# Covering a helical face of a RelE/ParE toxin

How does a binder cover greasy side chains without stranding the charges between them? That was the problem posed by a type II toxin-antitoxin system RelE/ParE family toxin from Flavobacterium, whose largely helical site mixed aromatic rings and aliphatic groups with acids and lysines.

The target sequence: MESKIIWSIDALKQLEDIHFFILFESKSISIADKVIDKIFESTAVLKTNPEIYKLDKLKTKNDGTFRTYFVYDFQISYRINTNIIQILRVRHNSRKPKDLK

The starting design, an 85-residue minibinder: DEFAEIIKEFMKDKAEFFEEFLEENPDKSPEEHIKFLESEIPYFDKIERYLESMDNSEQQEEYKDYMEEMKEFLEELVEKVKKNQ

Predicted complex (target, then binder):
Amino acid sequence: MESKIIWSIDALKQLEDIHFFILFESKSISIADKVIDKIFESTAVLKTNPEIYKLDKLKTKNDGTFRTYFVYDFQISYRINTNIIQILRVRHNSRKPKDLK
Amino acid sequence: DEFAEIIKEFMKDKAEFFEEFLEENPDKSPEEHIKFLESEIPYFDKIERYLESMDNSEQQEEYKDYMEEMKEFLEELVEKVKKNQ
């Protein structure tokens, strides 16, 4: 049985900021739209394989339900809760001075 | 009522975001400002359609008022920029 994807309001707000950021930086609606599409499409696999991505090791008190992955330079964080997958955050992998990963 | 407070906070944050965009890009022509602002209006429809496809109608309904208010805000901002041409 497939899990239901639910986007937190914070994640939706962050997604809007990302879309405008990419539009502004690339000067291209097409590029901004494609990135948003890729982020949405990336969640489809979670419906059938919720544990496909790594545990979020930066999450203190992680009971094994918080996971994270990347689409381009954007990190998606989600939580598995019974038959619900909550998309918690979409954040740009901030400009790091070096290869701090 | 708690949800209404969440929506007010979203509207405030987004209004500030777009006002900052205009302030940070004074070199761009009014036509360029209009183009960027108008490009964000259809984006809200894209998100609504994604939420529908995910069978997330309860969340979509809660977010709908925010999306409609934000589209109206952006349309008004576009009209203000056009009048200043």
């Amino acid at each position: 049985m497939e899990s239901k994807i639910i986007w937190s309001i914070d994640a939706l707000k962050q997604l809007e900021d990302i879309h405008f950021f990419i539009l502004f930086e690339s000067k291209s609606i097409s590029i901004a739209d494609k990135v948003i599409d890729k982020i949405f499409e990336s969640t489809a696999v979670l419906k059938t394989n919720p544990e496909i991505y790594k545990l979020d090791k930066l999450k203190t008190k992680n009971d094994g339900t918080f996971r994270t992955y990347f689409v381009y330079d954007f990190q998606i964080s989600y939580r598995i809760n019974t038959n619900i997958i909550q998309i918690l955050r979409v954040r740009h992998n901030s400009r790091k001075p070096k290869d701090l990963k | 009522d708690e949800f209404a407070e969440i929506i007010k906070e979203f509207m405030k944050d987004k209004a500030e975001f777009f006002e900052e965009f205009l302030e940070e890009n004074p070199d761009k022509s009014p036509e360029e400002h209009i183009k960027f602002l108008e490009s964000e209006i259809p984006y809200f429809d894209k998100i609504e359609r994604y939420l529908e496809s995910m069978d997330n109608s309860e969340q979509q309904e809660e977010y709908k008022d925010y999306m409609e208010e934000m589209k109206e805000f952006l349309e008004e901002l576009v009209e203000k920029v056009k009048k200043n041409q």

All structures and binding effects here were computed rather than measured, and may be mistaken. Each design mutated the reference, the best binder so far, and only a superior design replaced it.

## Around target F20 and the acidic residues

The first design combined F to V at position 21 with K to Y at position 46. Binder F21 had rested against target F20 and F24, while K46 touched target D33 and formed a salt bridge with D37. By the score, the result was far inferior. It could not be placed reliably on the target, perhaps because an aromatic contact and a charge pair disappeared together.

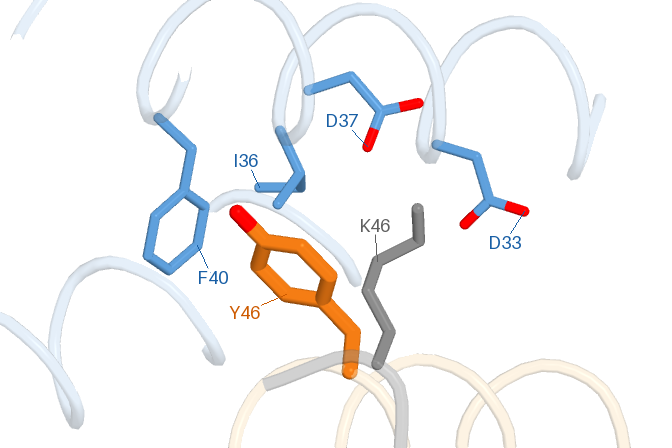
K to Y at position 46, overlaid on the earlier pose near target D33 and D37, with the old side chain gray, the new orange and target residues blue. Here and below, any dashes link polar atoms that lie close in one sampled model; the text counts only contacts that most of the models share.

Next came K to R at position 14, E to Q at 40, Y to V at 43 and K to N at 46. The lysines had paired with target E16, D17 and D37, while binder E40 and Y43 hydrogen-bonded to target H19 and the E16 backbone, respectively. This design was far inferior, and its docking was too uncertain to implicate any one mutation.

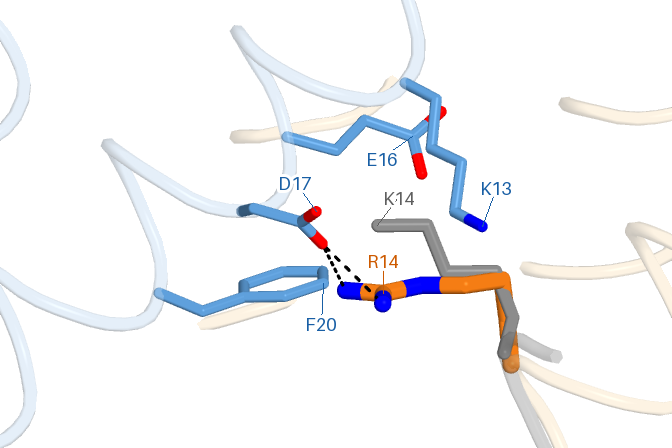
K to R at position 14, beside target K13, E16 and D17.

Another design tried F to E at position 10, F to Q at 21, S to V at 39 and Y to W at 43. The originals had touched target residues including I9, F20, L23 and H19, respectively. The score rated it far inferior, and no dependable pose emerged. Trading two rings for polar groups may have removed too much hydrophobic surface.

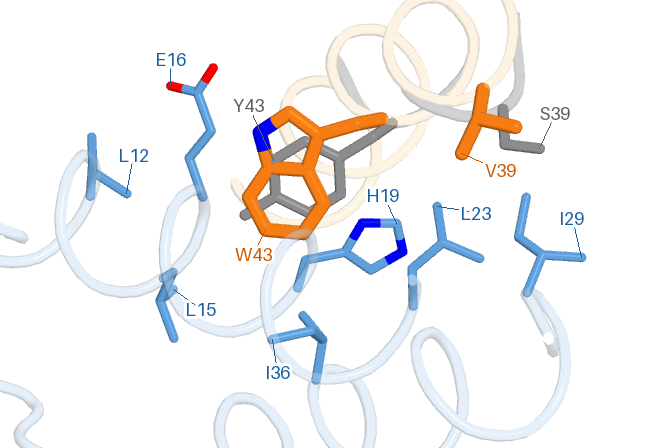
Y to W at position 43 and S to V at 39, near target H19, L23 and I36.

F to Y at position 18 came with D to Q at 55. Binder F18 had leaned on target F20, while D55 only grazed target K4. The pair proved far inferior. With no trustworthy complex, the cause remained unclear.

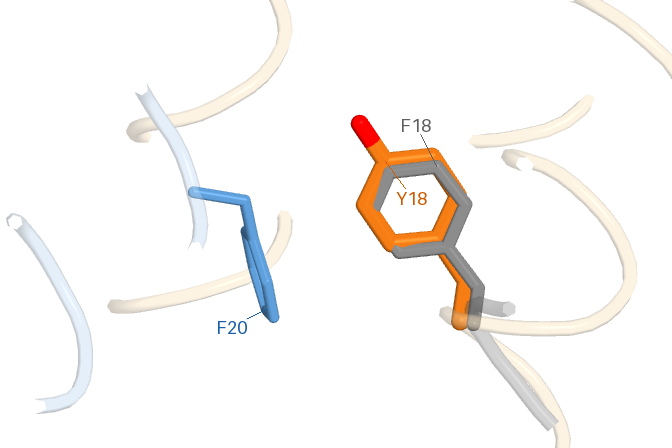
F to Y at position 18, overlaid on the earlier pose beside target F20.

K to F at position 14 replaced the partner of target E16 and D17, and L to M at 51 altered a contact with target L12. This design was inferior by the score. Binder M51 still met target L12, but F14 lay against target F20, which may have left the K13 and E16 patch less well covered.

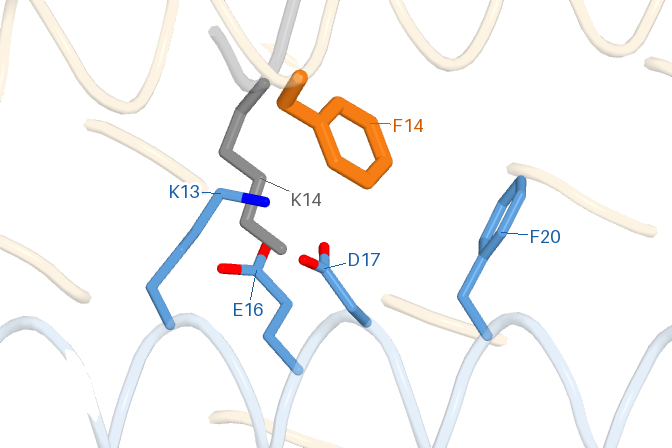
K to F at position 14, among target K13, E16, D17 and F20.

The next mutations were F to Y at position 17, F to L at 44, I to E at 47 and Y to R at 63. The old residues had contacted target F20, E16, F40 and L12, respectively. The combination came out far inferior, without a credible pose. Placing charges against target F40 and L12 was a plausible cost.

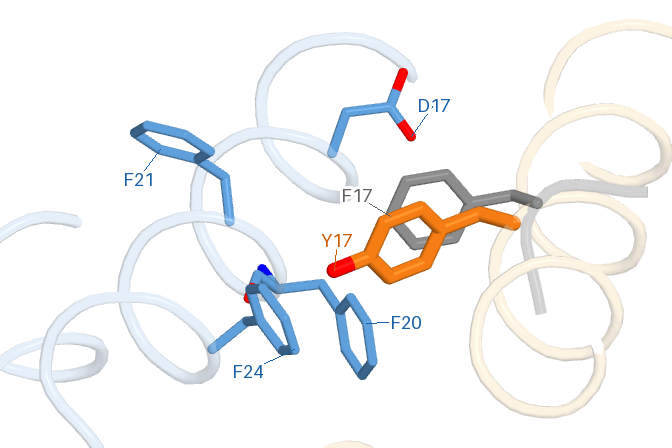
F to Y at position 17, overlaid on the earlier pose near target D17, F20 and F24.

## The target's strand and neighboring helices

F to R at position 3 accompanied N to I at 56. Binder F3 had no lasting contact, and N56 merely brushed the target strand from K4 to W7. The score was essentially unchanged. Binder I56 only skimmed target K4 and R3 found no partner, suggesting that little was at stake.

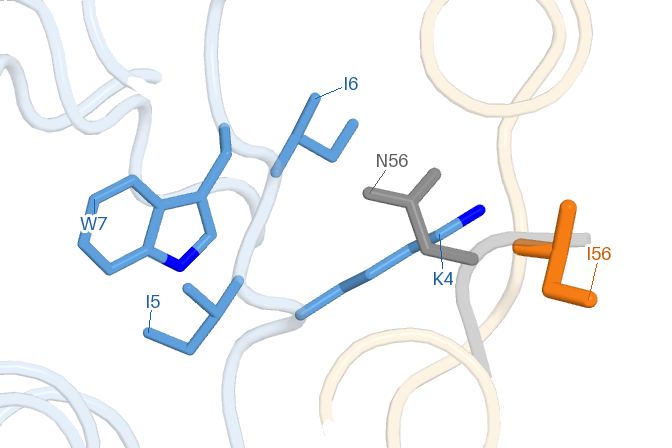
N to I at position 56, beside target K4, I5, I6 and W7.

In the binder's second helix, Y to F at position 43 was paired with M to L at 54. Y43 had touched target E16, H19 and I36 and hydrogen-bonded to the E16 backbone; M54 had covered target W7 and F40. This design was superior by the score and became the reference.

Binder F43 gave up the hydrogen bond but added target L15, and L54 met target I5. Binder Y50 exchanged its hydrogen bond to target D37 for bonds to W7 and T43. A less polar ring may have suited the leucine and isoleucine nearby, though either mutation could have driven the gain.

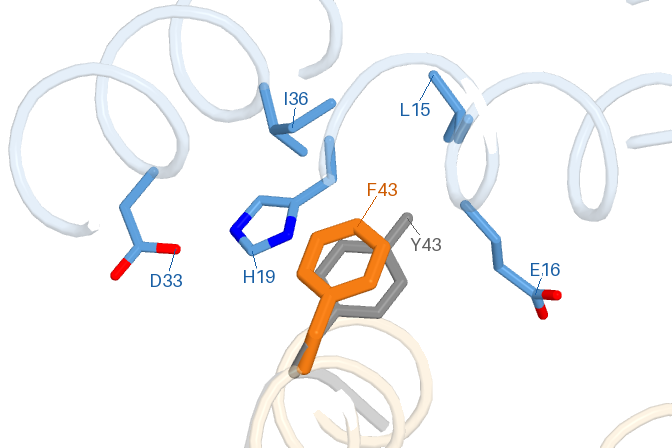
Y to F at position 43, among target L15, E16, H19 and I36.

With both mutations retained, F to Y at position 10 joined E to A at 24. Binder F10 had spanned target I9 and K13, while E24 had no steady partner. The design scored about level with the reference. Binder Y10 kept only target K13, so the I9 contact seemed dispensable here.

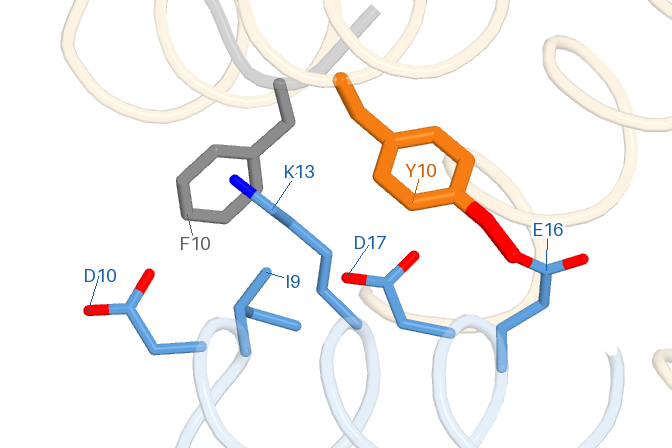
F to Y at position 10, near target I9 and K13.

F to P at position 17 and F to I at 18 replaced two rings that had pressed on target F20. The outcome was inferior. Binder P17 met target F24, I18 had no stable contact, and binder F21 also lost target F20. Uncovering that ring probably hurt, and proline, lacking a backbone NH, may have disturbed the helix.

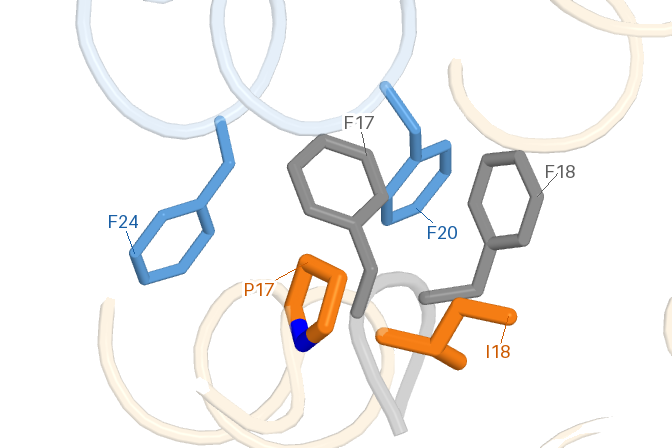
F to P at position 17 and F to I at 18 near target F20 and F24, with the old binder overlaid on the new pose.

Then came F to H at position 17, E to D at 20, L to F at 54 and N to H at 56. Binder F17, L54 and N56 had touched target F20, I5 and K4, respectively; E20 had no regular contact. By the score, this was far inferior. Binder H17 and F54 kept those partners, but H56 disengaged and Y50 lost target W7. The bulkier F54 might have unsettled packing along the strand.

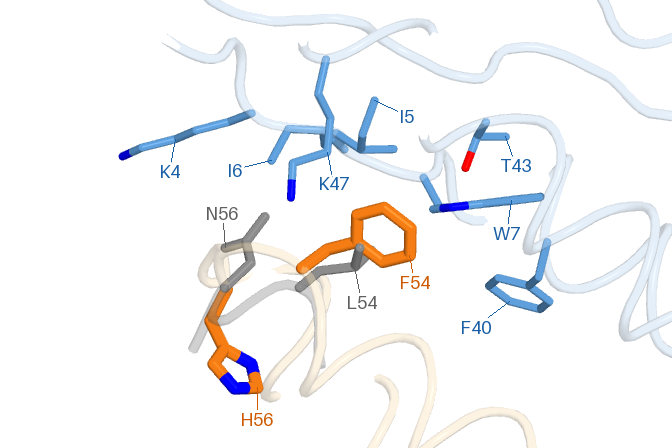
L to F at position 54 and N to H at 56, near target K4, I5 and W7.

F to L at position 10 and F to V at 36 shrank two side chains, the first lying on target I9 and K13, the second on F20, L23 and F24. The score hardly moved. Binder L10 preserved both contacts while V36 retained only target F20, suggesting that neither ring was essential.

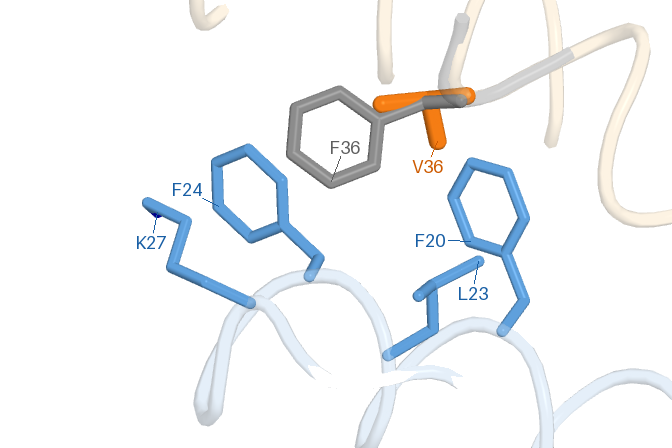
F to V at position 36, beside target F20, L23 and F24.

## Around target E16 and the binder's loops

D to S at position 55 changed a residue without steady contacts, while Y to F at 66 removed a hydroxyl bonded to target E16. The design was neither superior nor inferior. Binder F66 settled against target I9, L12 and K13, and binder Y63 also lost its bond to target E16. New packing may have offset the missing hydrogen bonds.

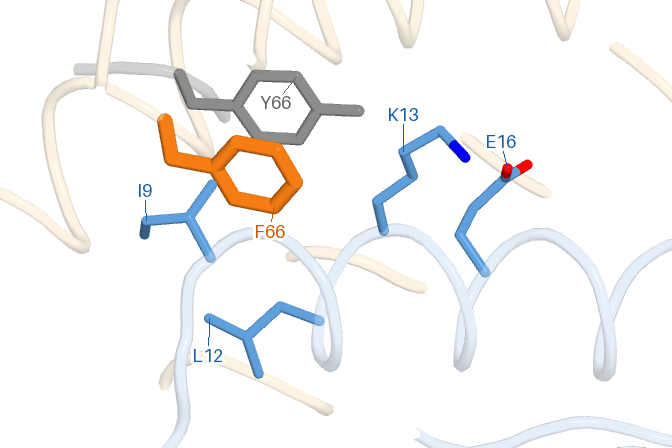
Y to F at position 66, among target I9, L12, K13 and E16.

N to S at position 25 came with Y to N at 63. Binder N25 had touched target F24; Y63 had met target L12 and hydrogen-bonded to E16. The result was comparable by the score. Both new residues lacked steady contacts, and the binder shifted, bringing its F3 onto target I6 and W7, possibly in compensation.

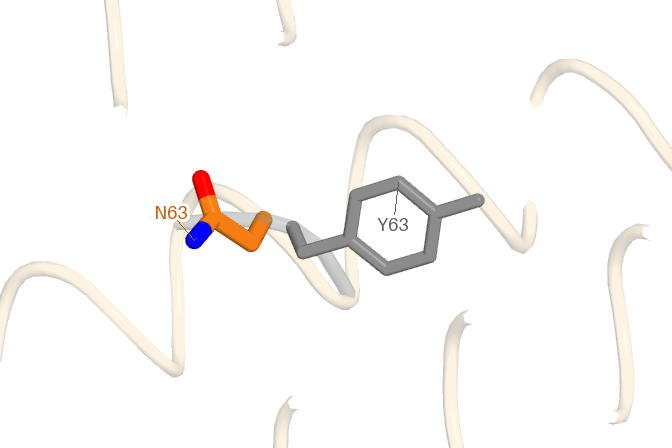
Y to N at position 63, with the old binder overlaid on the new pose and no target residue close enough to draw.

A further design combined K to Y at position 14, K to Q at 46, N to Y at 56 and Q to V at 59. The lysines had formed salt bridges with target E16, D17 and D37, while the loop residues held target K4, I6 and W7. It scored as far inferior, with no convincing placement. Disturbing polar contacts in several regions at once may have been too much.

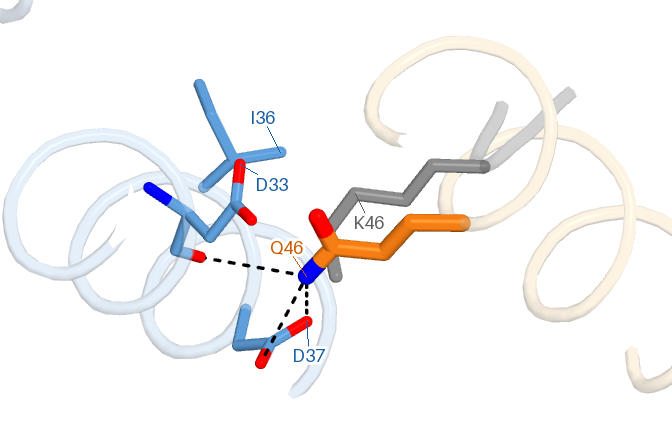
K to Q at position 46, near target D33, I36 and D37.

Another combined F to L at position 10, K to M at 14, F to Y at 44 and I to L at 47. Binder F10 had covered target I9 and K13, K14 had paired with target E16 and D17, F44 had touched target E16, and I47 had only grazed target L12, E16 and F40. Far superior by the score, this became the reference.

Binder L10 kept its contacts, M14 lay along target K13 and E16, Y44 hydrogen-bonded to target E16, and L47 reached target F40. Methionine plausibly covered the carbon stems of the charged residues while tyrosine supplied the acid with a replacement polar partner, though no mutation was tested alone.

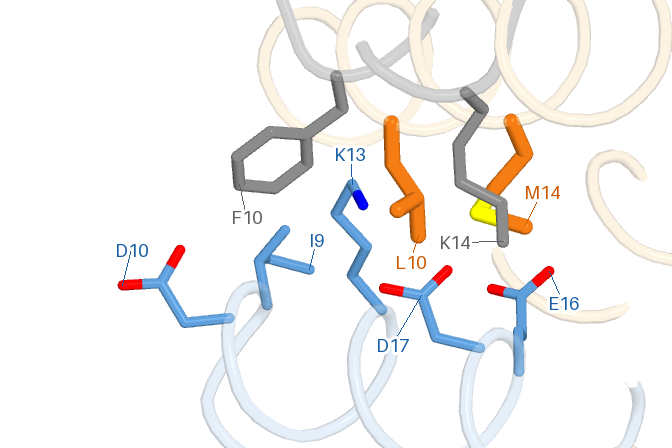
K to M at position 14 and F to L at 10, near target I9, K13 and E16.

P to S at position 26 and K to A at 83 changed residues with no persistent target contact. The score stayed about the same, probably because their replacements had none either.

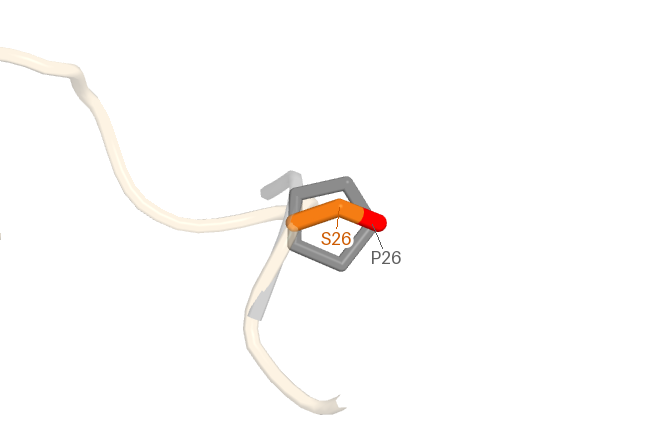
P to S at position 26, with no target residue close enough to draw.

## The whole interface

The best design overall, far superior to the start by the score, carried F to L at position 10, K to M at 14, Y to F at 43, F to Y at 44, I to L at 47 and M to L at 54.

Its sequence: DEFAEIIKELMKDMAEFFEEFLEENPDKSPEEHIKFLESEIPFYDKLERYLESLDNSEQQEEYKDYMEEMKEFLEELVEKVKKNQ

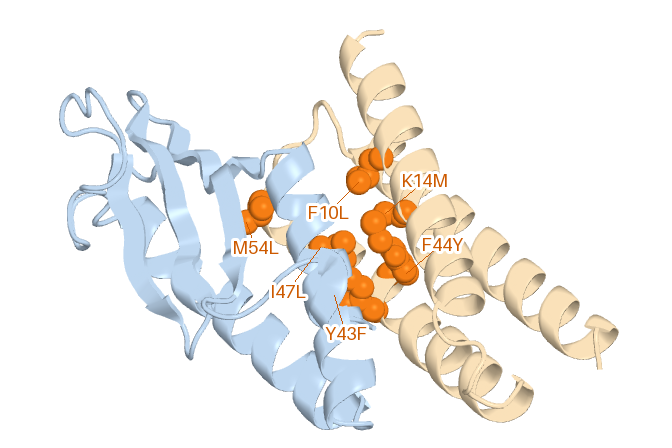
The final complex, with the target pale blue, the binder pale orange and side chains that differ from the start as orange spheres.

The predictions favored broad hydrophobic coverage: binder phenylalanines at 17, 18 and 21 around target F20, another at 43 against target H19 and I36, and leucines at 10, 47 and 54 on target I9, F40 and I5. Around target E16, they favored flexible methionine at binder position 14 with hydrogen-bonding tyrosine at 44. Binder Y50 bonded to target W7 and T43, and binder K46 supplied a positive charge for target D37.

Binder positions 36, 63 and 66 appeared more forgiving. The changes to avoid, all inferred from combined mutations, were replacing the phenylalanines at 17, 18 and 21, removing the lysine at 46, and putting charges against the target's hydrophobic patches.